# Minibinder variants against a Bacillota flavodoxin family protein

The target is a flavodoxin family protein from Bacillota.

Target sequence: MKVAIRYYTKSKKGNTEKIAKHIENKINIEALDVTHPLEEVVDTLILVNAMYAANIDKEVKEFLKANKDNIKCVINVNSAASGASTYKTVKKTCDEYNIPISEKEFHTVASWIFLNKGRPNEEDFAKLDKFLEEVIK

Starting binder sequence: VSQAELDALAHDASRAAFRIVMRMAAQASEENRDEIERRISRFEDEAEAFLERLMRAGDADGRRRLIREYRRRLQ

Predicted starting complex, target first:
Amino acid sequence: MKVAIRYYTKSKKGNTEKIAKHIENKINIEALDVTHPLEEVVDTLILVNAMYAANIDKEVKEFLKANKDNIKCVINVNSAASGASTYKTVKKTCDEYNIPISEKEFHTVASWIFLNKGRPNEEDFAKLDKFLEEVIK
Amino acid sequence: VSQAELDALAHDASRAAFRIVMRMAAQASEENRDEIERRISRFEDEAEAFLERLMRAGDADGRRRLIREYRRRLQ
């Protein structure tokens, strides 16, 4: 199984990068931001994101469009101060570009300014680890 | 003011700030996206600066006044 990890956020807190680097360490695959194209076909793209609006940010949309022929399946992972999932927004774009996306997705709360201090925490990462064990062989 | 009460006040102020960011983000279009992102970034910087002032406040009354001031600015 060929796996790639790409992440996107406008947030200054770095929680999305933390999550992506945690996944990198767990499955031993380098995590890069979405400015790095896919250099080969991957069986699974783990897309780690945090987006404010209900609509997809253009950087993520452009990444998916440019790399659609190299992606056999997307797994969405996100954090948000509200705890909301970005899955539906990402799926809409994947469907537009005919990119398969897994219905198994992960999302968690993350700190933002004074909100949710300390999140993601060890329990959040333990849940992420269990999710990864289910979806990555 | 206990640490727990201070944390609760800061949390409530952050919820109000987050709603403002979401309203700004909802105004985004292809034509104004860079402007909206700059506004959000400035607002986040201001909110973070407020946290620093709050943590440096020397007394409980000073902290309560800062939190009330912040909440009023967000309304």

All structures and outcomes here are computed, so each verdict reflects a predicted interface and none comes from an assay.

## 1. Positions 10, 14 and 18

The first variant changes the binder's first helix: A to E at position 10, S to P at 14 and F to V at 18. A10 rests against target F114. S14 hydrogen-bonds to the backbone of target F114 and contacts L115, while F18 lies among target Y52, A81, S82, W112 and L115.

Relative to the parent sequence, this variant is predicted to bind worse and is dropped. It has no reliable placement on the target. Proline removes the serine hydroxyl and strains helices, valine fills less space than phenylalanine, and glutamate brings charge beside an aromatic ring. Any of these could be responsible.

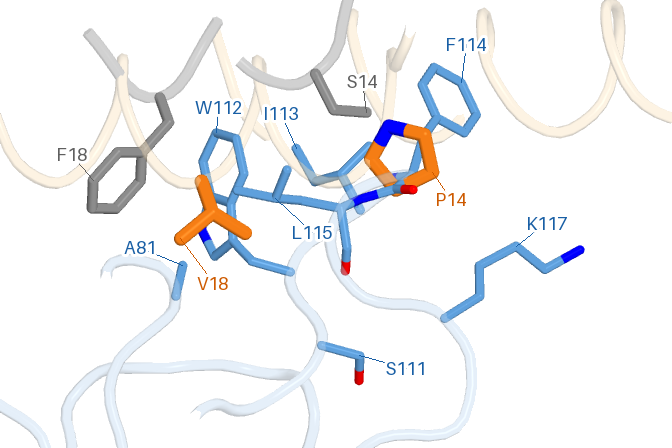
F to V at 18 and S to P at 14, overlaid on the parent's pose near target A81, W112, F114 and L115, with old side chains gray, new ones orange and target residues blue. In every panel, a dashed line is a polar contact in that particular model; the description keeps to bonds found in a majority of the models.

## 2. Positions 37 and 50

The mutations are E to A at position 37 and F to E at 50, in the second helix. Binder E37 forms a salt bridge with target K10 but also lies near the like-charged E59. F50 has no consistent target contact.

The variant is predicted to keep its affinity, and the parent stays. Neither new residue engages the target. Binder R33 leaves target K58, while binder E48 gains a salt bridge with target K13 and contact with I113. These changes may offset one another, and the K10 bridge appears dispensable here.

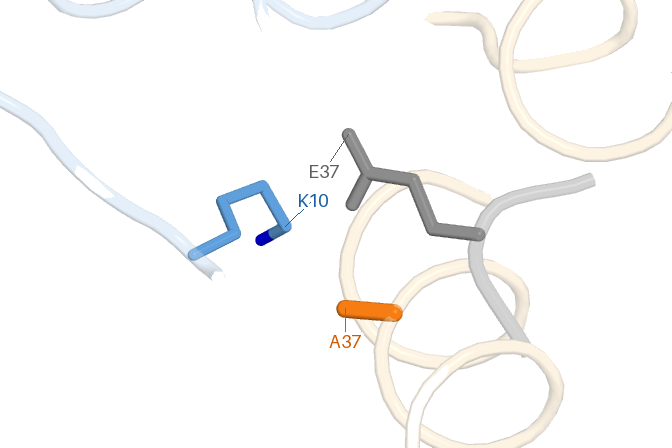
E to A at position 37, with target K10.

## 3. Positions 10, 18 and 21

This variant combines A to R at position 10, F to H at 18 and V to I at 21. Binder A10 touches target F114, and both F18 and V21 meet target Y52 and W112.

With these mutations, the binder is expected to bind less tightly, so the parent is retained. Its position on the target becomes uncertain. Histidine may be too polar for the aromatic patch, or either larger side chain may crowd it.

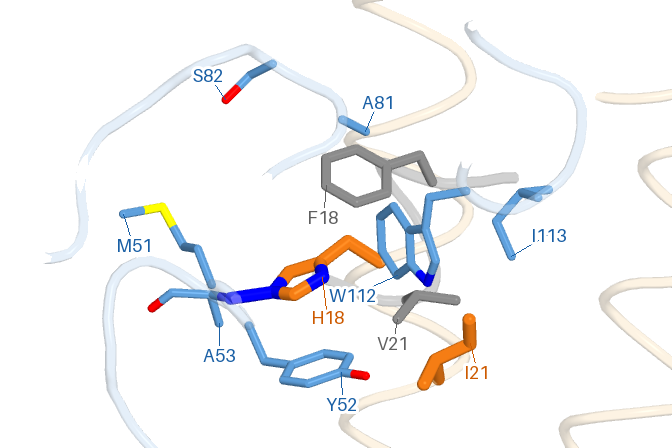
F to H at 18 and V to I at 21, near target Y52, A81, S82 and W112.

## 4. Positions 15 and 47

The mutations are R to K at position 15 and A to V at 47. Binder R15 lies against target L115, and A47 only grazes target I113.

In the prediction, the pair seems to favor complex formation, and the variant becomes the parent sequence. Binder V47 now sits against target I113, as does binder E48, while K15 makes only slight contact with target L115. Fuller hydrophobic packing around I113 is the likelier explanation, although neither mutation is tested alone.

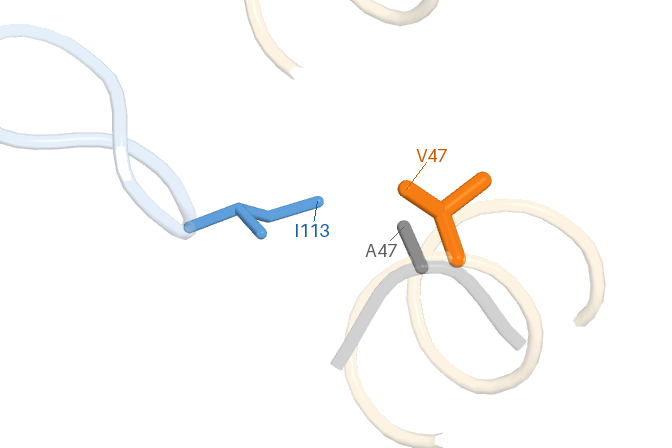
A to V at position 47, with target I113.

## 5. Position 14

The only mutation is S to A at position 14. Binder S14 contacts target F114 and L115 and hydrogen-bonds to the F114 backbone.

The substitution reduces predicted affinity, and serine stays. No dependable complex emerges. Alanine suits a helix and differs from serine only by the hydroxyl, so the backbone hydrogen bond probably helps anchor the binder to this target loop.

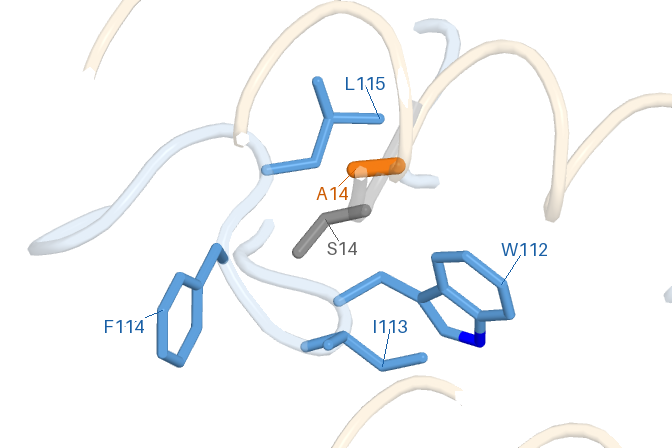
S to A at position 14, beside target W112, I113, F114 and L115.

## 6. Positions 18, 21 and 51

This variant carries F to Y at position 18, V to E at 21 and L to F at 51. Binder F18 and V21 share target Y52 and W112, and L51 contacts target F114.

Relative to the parent, it is predicted to bind far worse and is discarded. The binding arrangement is unresolved. Burying a glutamate against aromatic rings is a plausible cost, but the added hydroxyl at 18 or bulk at 51 could also contribute.

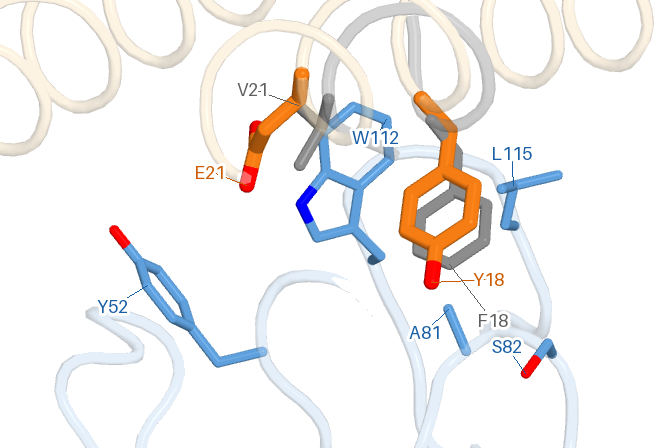
F to Y at 18 and V to E at 21, near target Y52, A81, S82 and W112.

## 7. Positions 18, 21 and 52

Here F to Y at position 18 accompanies V to G at 21 and E to V at 52. Binder F18 and V21 cover target Y52 and W112, while binder E52 brushes target F114.

The variant loses much of its predicted affinity, leaving the parent in place. Again there is no trustworthy pose. Glycine removes a packing side chain and can loosen the helix. Tyrosine at 18 is common to this variant and the previous one, but both also replace V21, so its own effect is unknown.

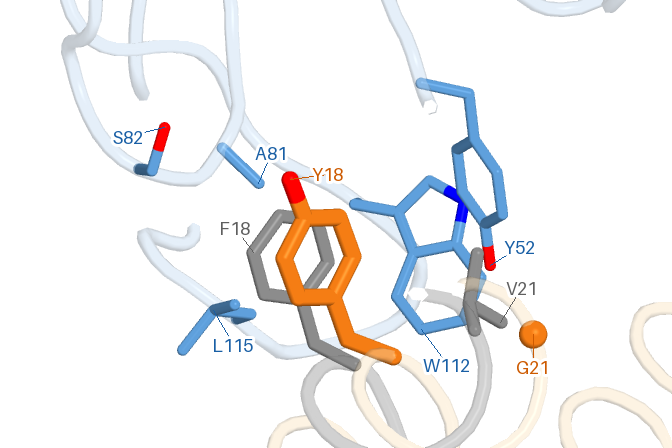
F to Y at 18 and V to G at 21, near target Y52, A81, S82 and W112.

## 8. Positions 17 and 37

The mutations are A to K at position 17 and E to Y at 37. Binder A17 sits against target W112, and E37 pairs with target K10 near D57 and E59.

With both, the binder is expected to bind far less tightly, and neither is kept. It finds no well-defined placement. Variant 2 tolerates losing the K10 bridge, so suspicion falls on a long, charged lysine crowding W112, though tyrosine's bulk may also matter.

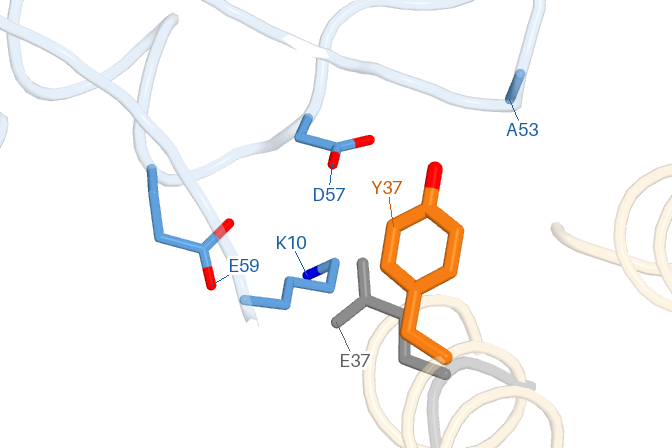
E to Y at position 37, overlaid on the parent's pose near target K10, A53, D57 and E59.

## 9. Position 33

This variant reverses a charge, with R to E at position 33. In the parent, binder R33 lightly touches target I56 and D57.

The mutation seems to leave predicted complex formation unaffected, and arginine is retained. Binder E33 contacts target K58 and hydrogen-bonds to its backbone, but also approaches the acidic D57 and E59. Attraction and repulsion may roughly cancel.

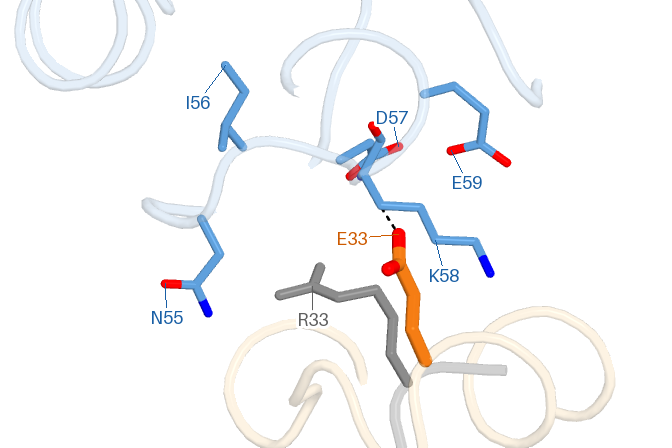
R to E at position 33, beside target I56, D57, K58 and E59.

## 10. Positions 11 and 36

The mutations are H to E at position 11 and I to V at 36. Binder H11 contacts target L115, while I36 makes no lasting contact with the target.

Together they enhance predicted affinity, giving a new parent sequence. Binder E11 still meets target L115, binder K15 now settles against it too, and V36 stays off the interface. A closer fit around L115 may explain the gain, which cannot be assigned to either mutation.

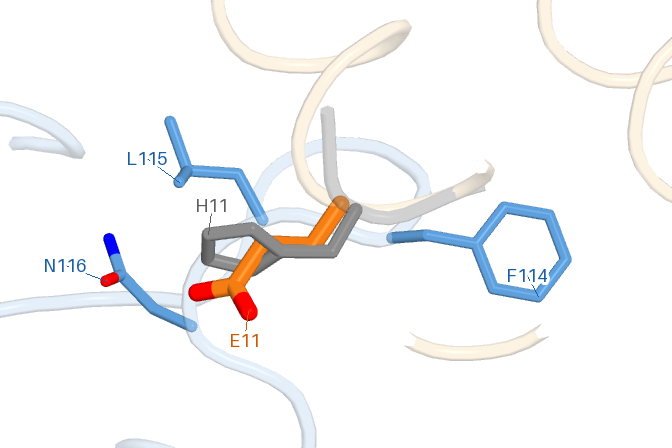
H to E at position 11, near target F114, L115 and N116.

## 11. Positions 15, 22 and 41

This variant has K to R at position 15, M to E at 22 and S to L at 41. Binder K15 contacts target L115, M22 contacts target Y52, and S41 hydrogen-bonds to target K12.

Relative to the parent, it is predicted to bind better, and all three mutations carry forward. Binder R15 maintains the L115 contact, E22 skims target Y52, A53 and S82, and L41 grazes target K10. Binder R33 loses a salt bridge with target D57. These mostly lighter contacts do not explain the improvement.

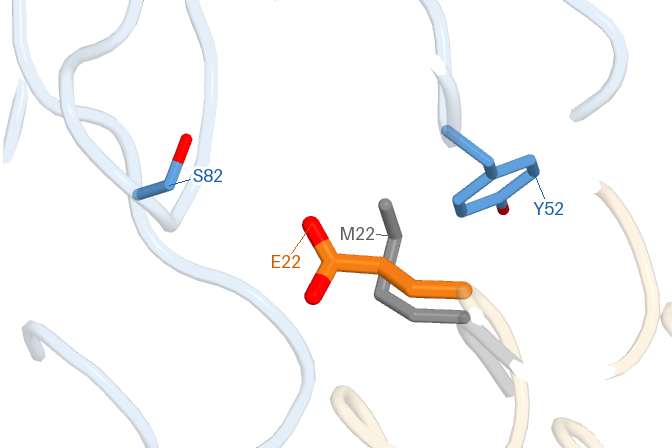
M to E at position 22, with target Y52 and S82.

## 12. Positions 10, 33 and 44

The mutations are A to L at position 10, R to D at 33 and E to V at 44. Binder A10 touches target F114, and R33 brushes target N55 through K58. Binder E44 lies against target W112 and hydrogen-bonds to Y52.

The variant suffers a large loss of predicted affinity and is set aside. Binder L10 and V44 still reach target F114 and W112 respectively, but the Y52 hydrogen bond is gone and D33 disengages. Possible causes include crowding at 10 and the loss of a polar side chain at 44.

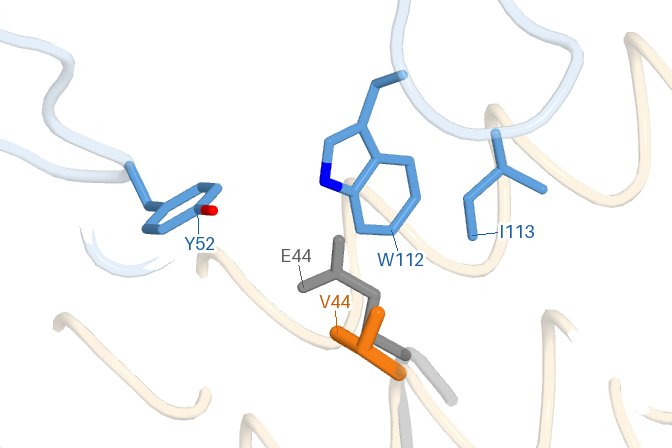
E to V at position 44, near target Y52, W112 and I113.

## 13. Positions 11 and 34

This variant pairs E to Q at position 11 with D to Y at 34. Binder E11 contacts target L115, and D34 forms a salt bridge with target K58.

With these mutations, the binder is expected to bind far less tightly, so the parent stands. Binder Q11 only grazes target F114, Y34 has no stable partner, and binder F18 loses contact with target Y52. Removing the two acidic residues may shift the binder enough to disturb its central packing.

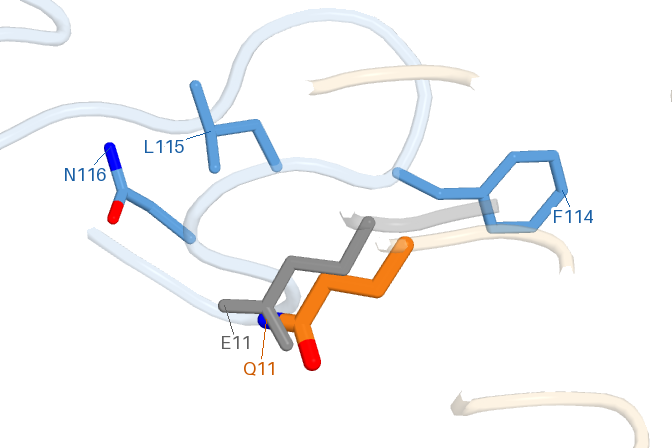
E to Q at position 11, near target F114, L115 and N116.

## 14. Position 43

The single mutation is F to Y at position 43, where the binder has no persistent target contact.

The added hydroxyl seems to favor complex formation in the prediction, and this variant becomes the parent sequence. Y43 also stays clear of the target, so contacts offer no explanation. An indirect effect on the binder's helices is possible.

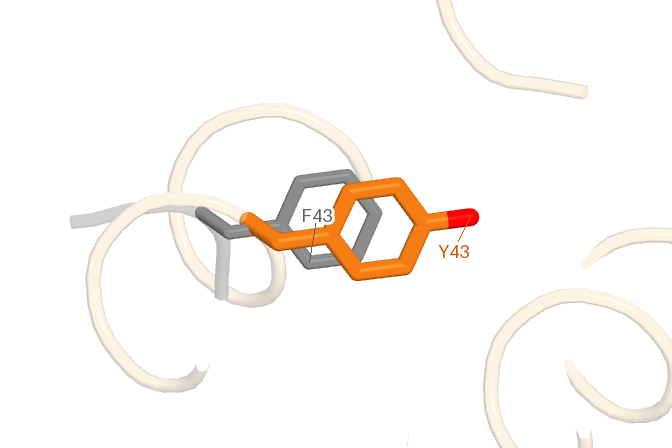
F to Y at position 43, with no target residue close enough to be drawn.

## 15. Positions 19, 44 and 54

The mutations are R to Q at position 19, E to H at 44 and L to I at 54. In this parent, binder E44 contacts target W112 without the earlier hydrogen bond to Y52. R19 and L54 do not engage the target.

The combination enhances predicted affinity and becomes the parent sequence. Binder H44 reaches both target W112 and I113, while Q19 and I54 remain off the interface. A polar ring may cover this surface better than a carboxylate, though the other mutations could contribute indirectly.

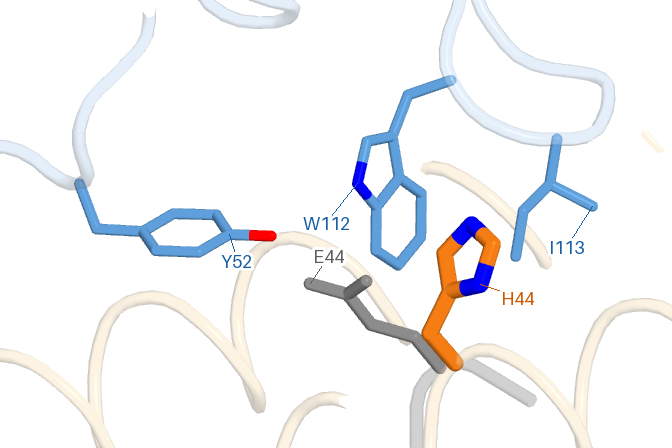
E to H at position 44, near target Y52, W112 and I113.

## 16. Positions 14, 18 and 22

This variant combines S to M at position 14, F to L at 18 and E to Y at 22. Binder S14 hydrogen-bonds to the target F114 backbone, F18 nestles among target Y52, A81, S82 and W112, and E22 lightly touches target Y52 and S82.

Relative to the parent, it is predicted to bind far worse and is not kept. No convincing pose remains. Methionine lacks the hydroxyl implicated by variant 5, and losing the ring at 18 or adding one at 22 may compound the problem.

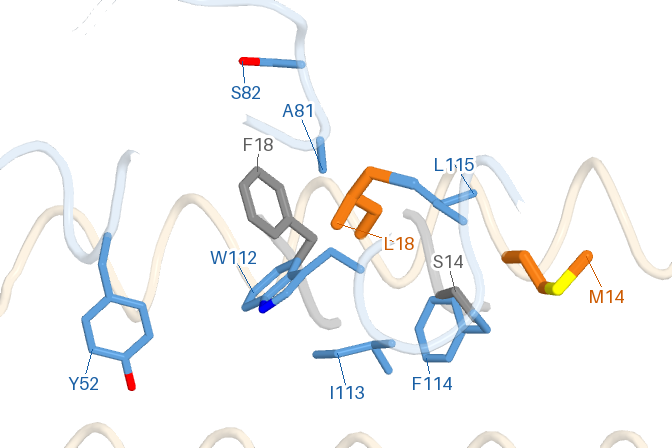
F to L at 18 and S to M at 14, near target Y52, W112, F114 and L115.

## 17. Positions 15 and 17

The mutations are R to K at position 15 and A to L at 17. Binder R15 contacts target L115, and A17 sits against target W112.

The variant loses much of its predicted affinity and is dropped. Its placement is unreliable. Earlier parents accommodate K15, so leucine is the likelier cause. Together with variant 8, this suggests little room beside W112 for a large side chain, charged or hydrophobic.

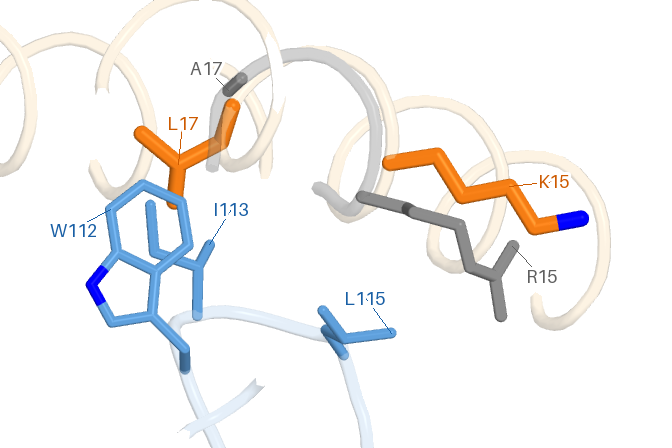
A to L at 17 and R to K at 15, overlaid on the parent's pose near target W112, I113 and L115.

## The best design and what the target wants

Variant 15 is the best design, with a confidently modelled interface and far better predicted binding than the start. It carries E11, Q19, E22, V36, L41, Y43, H44, V47 and I54, with position 15 restored to arginine.

Final binder sequence: VSQAELDALAEDASRAAFQIVERMAAQASEENRDEVERRILRYHDEVEAFLERIMRAGDADGRRRLIREYRRRLQ

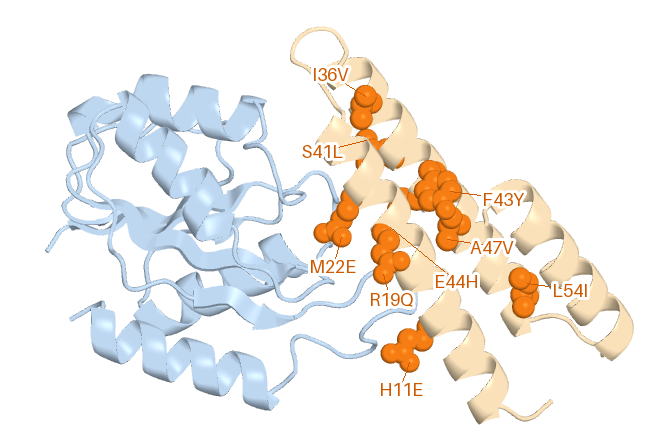
The final complex, with the target pale blue, the binder pale orange and side chains that differ from the start as orange spheres.

The predictions favor a binder that fits closely around the target's W112 to L115 loop and neighboring Y52. On the binder's first helix, they favor serine at 14 for its backbone hydrogen bond, the best-isolated requirement. They also favor alanine at 10 and 17, and the hydrophobic F18 and V21 against target Y52 and W112, although these positions are only tested in combinations. Binder E11 and R15 flank target L115.

On the second helix, the favored design places H44, V47 and E48 against target I113, and L51, E52 and M55 against target F114. Y43 helps without touching the target. The charged edge looks more forgiving at binder positions 33 and 37, while the bridge from binder D34 to target K58 may be worth preserving.

The changes to avoid, on these predictions, are removing the hydroxyl at 14, enlarging 10 or 17, replacing F18, and putting charge or glycine at 21.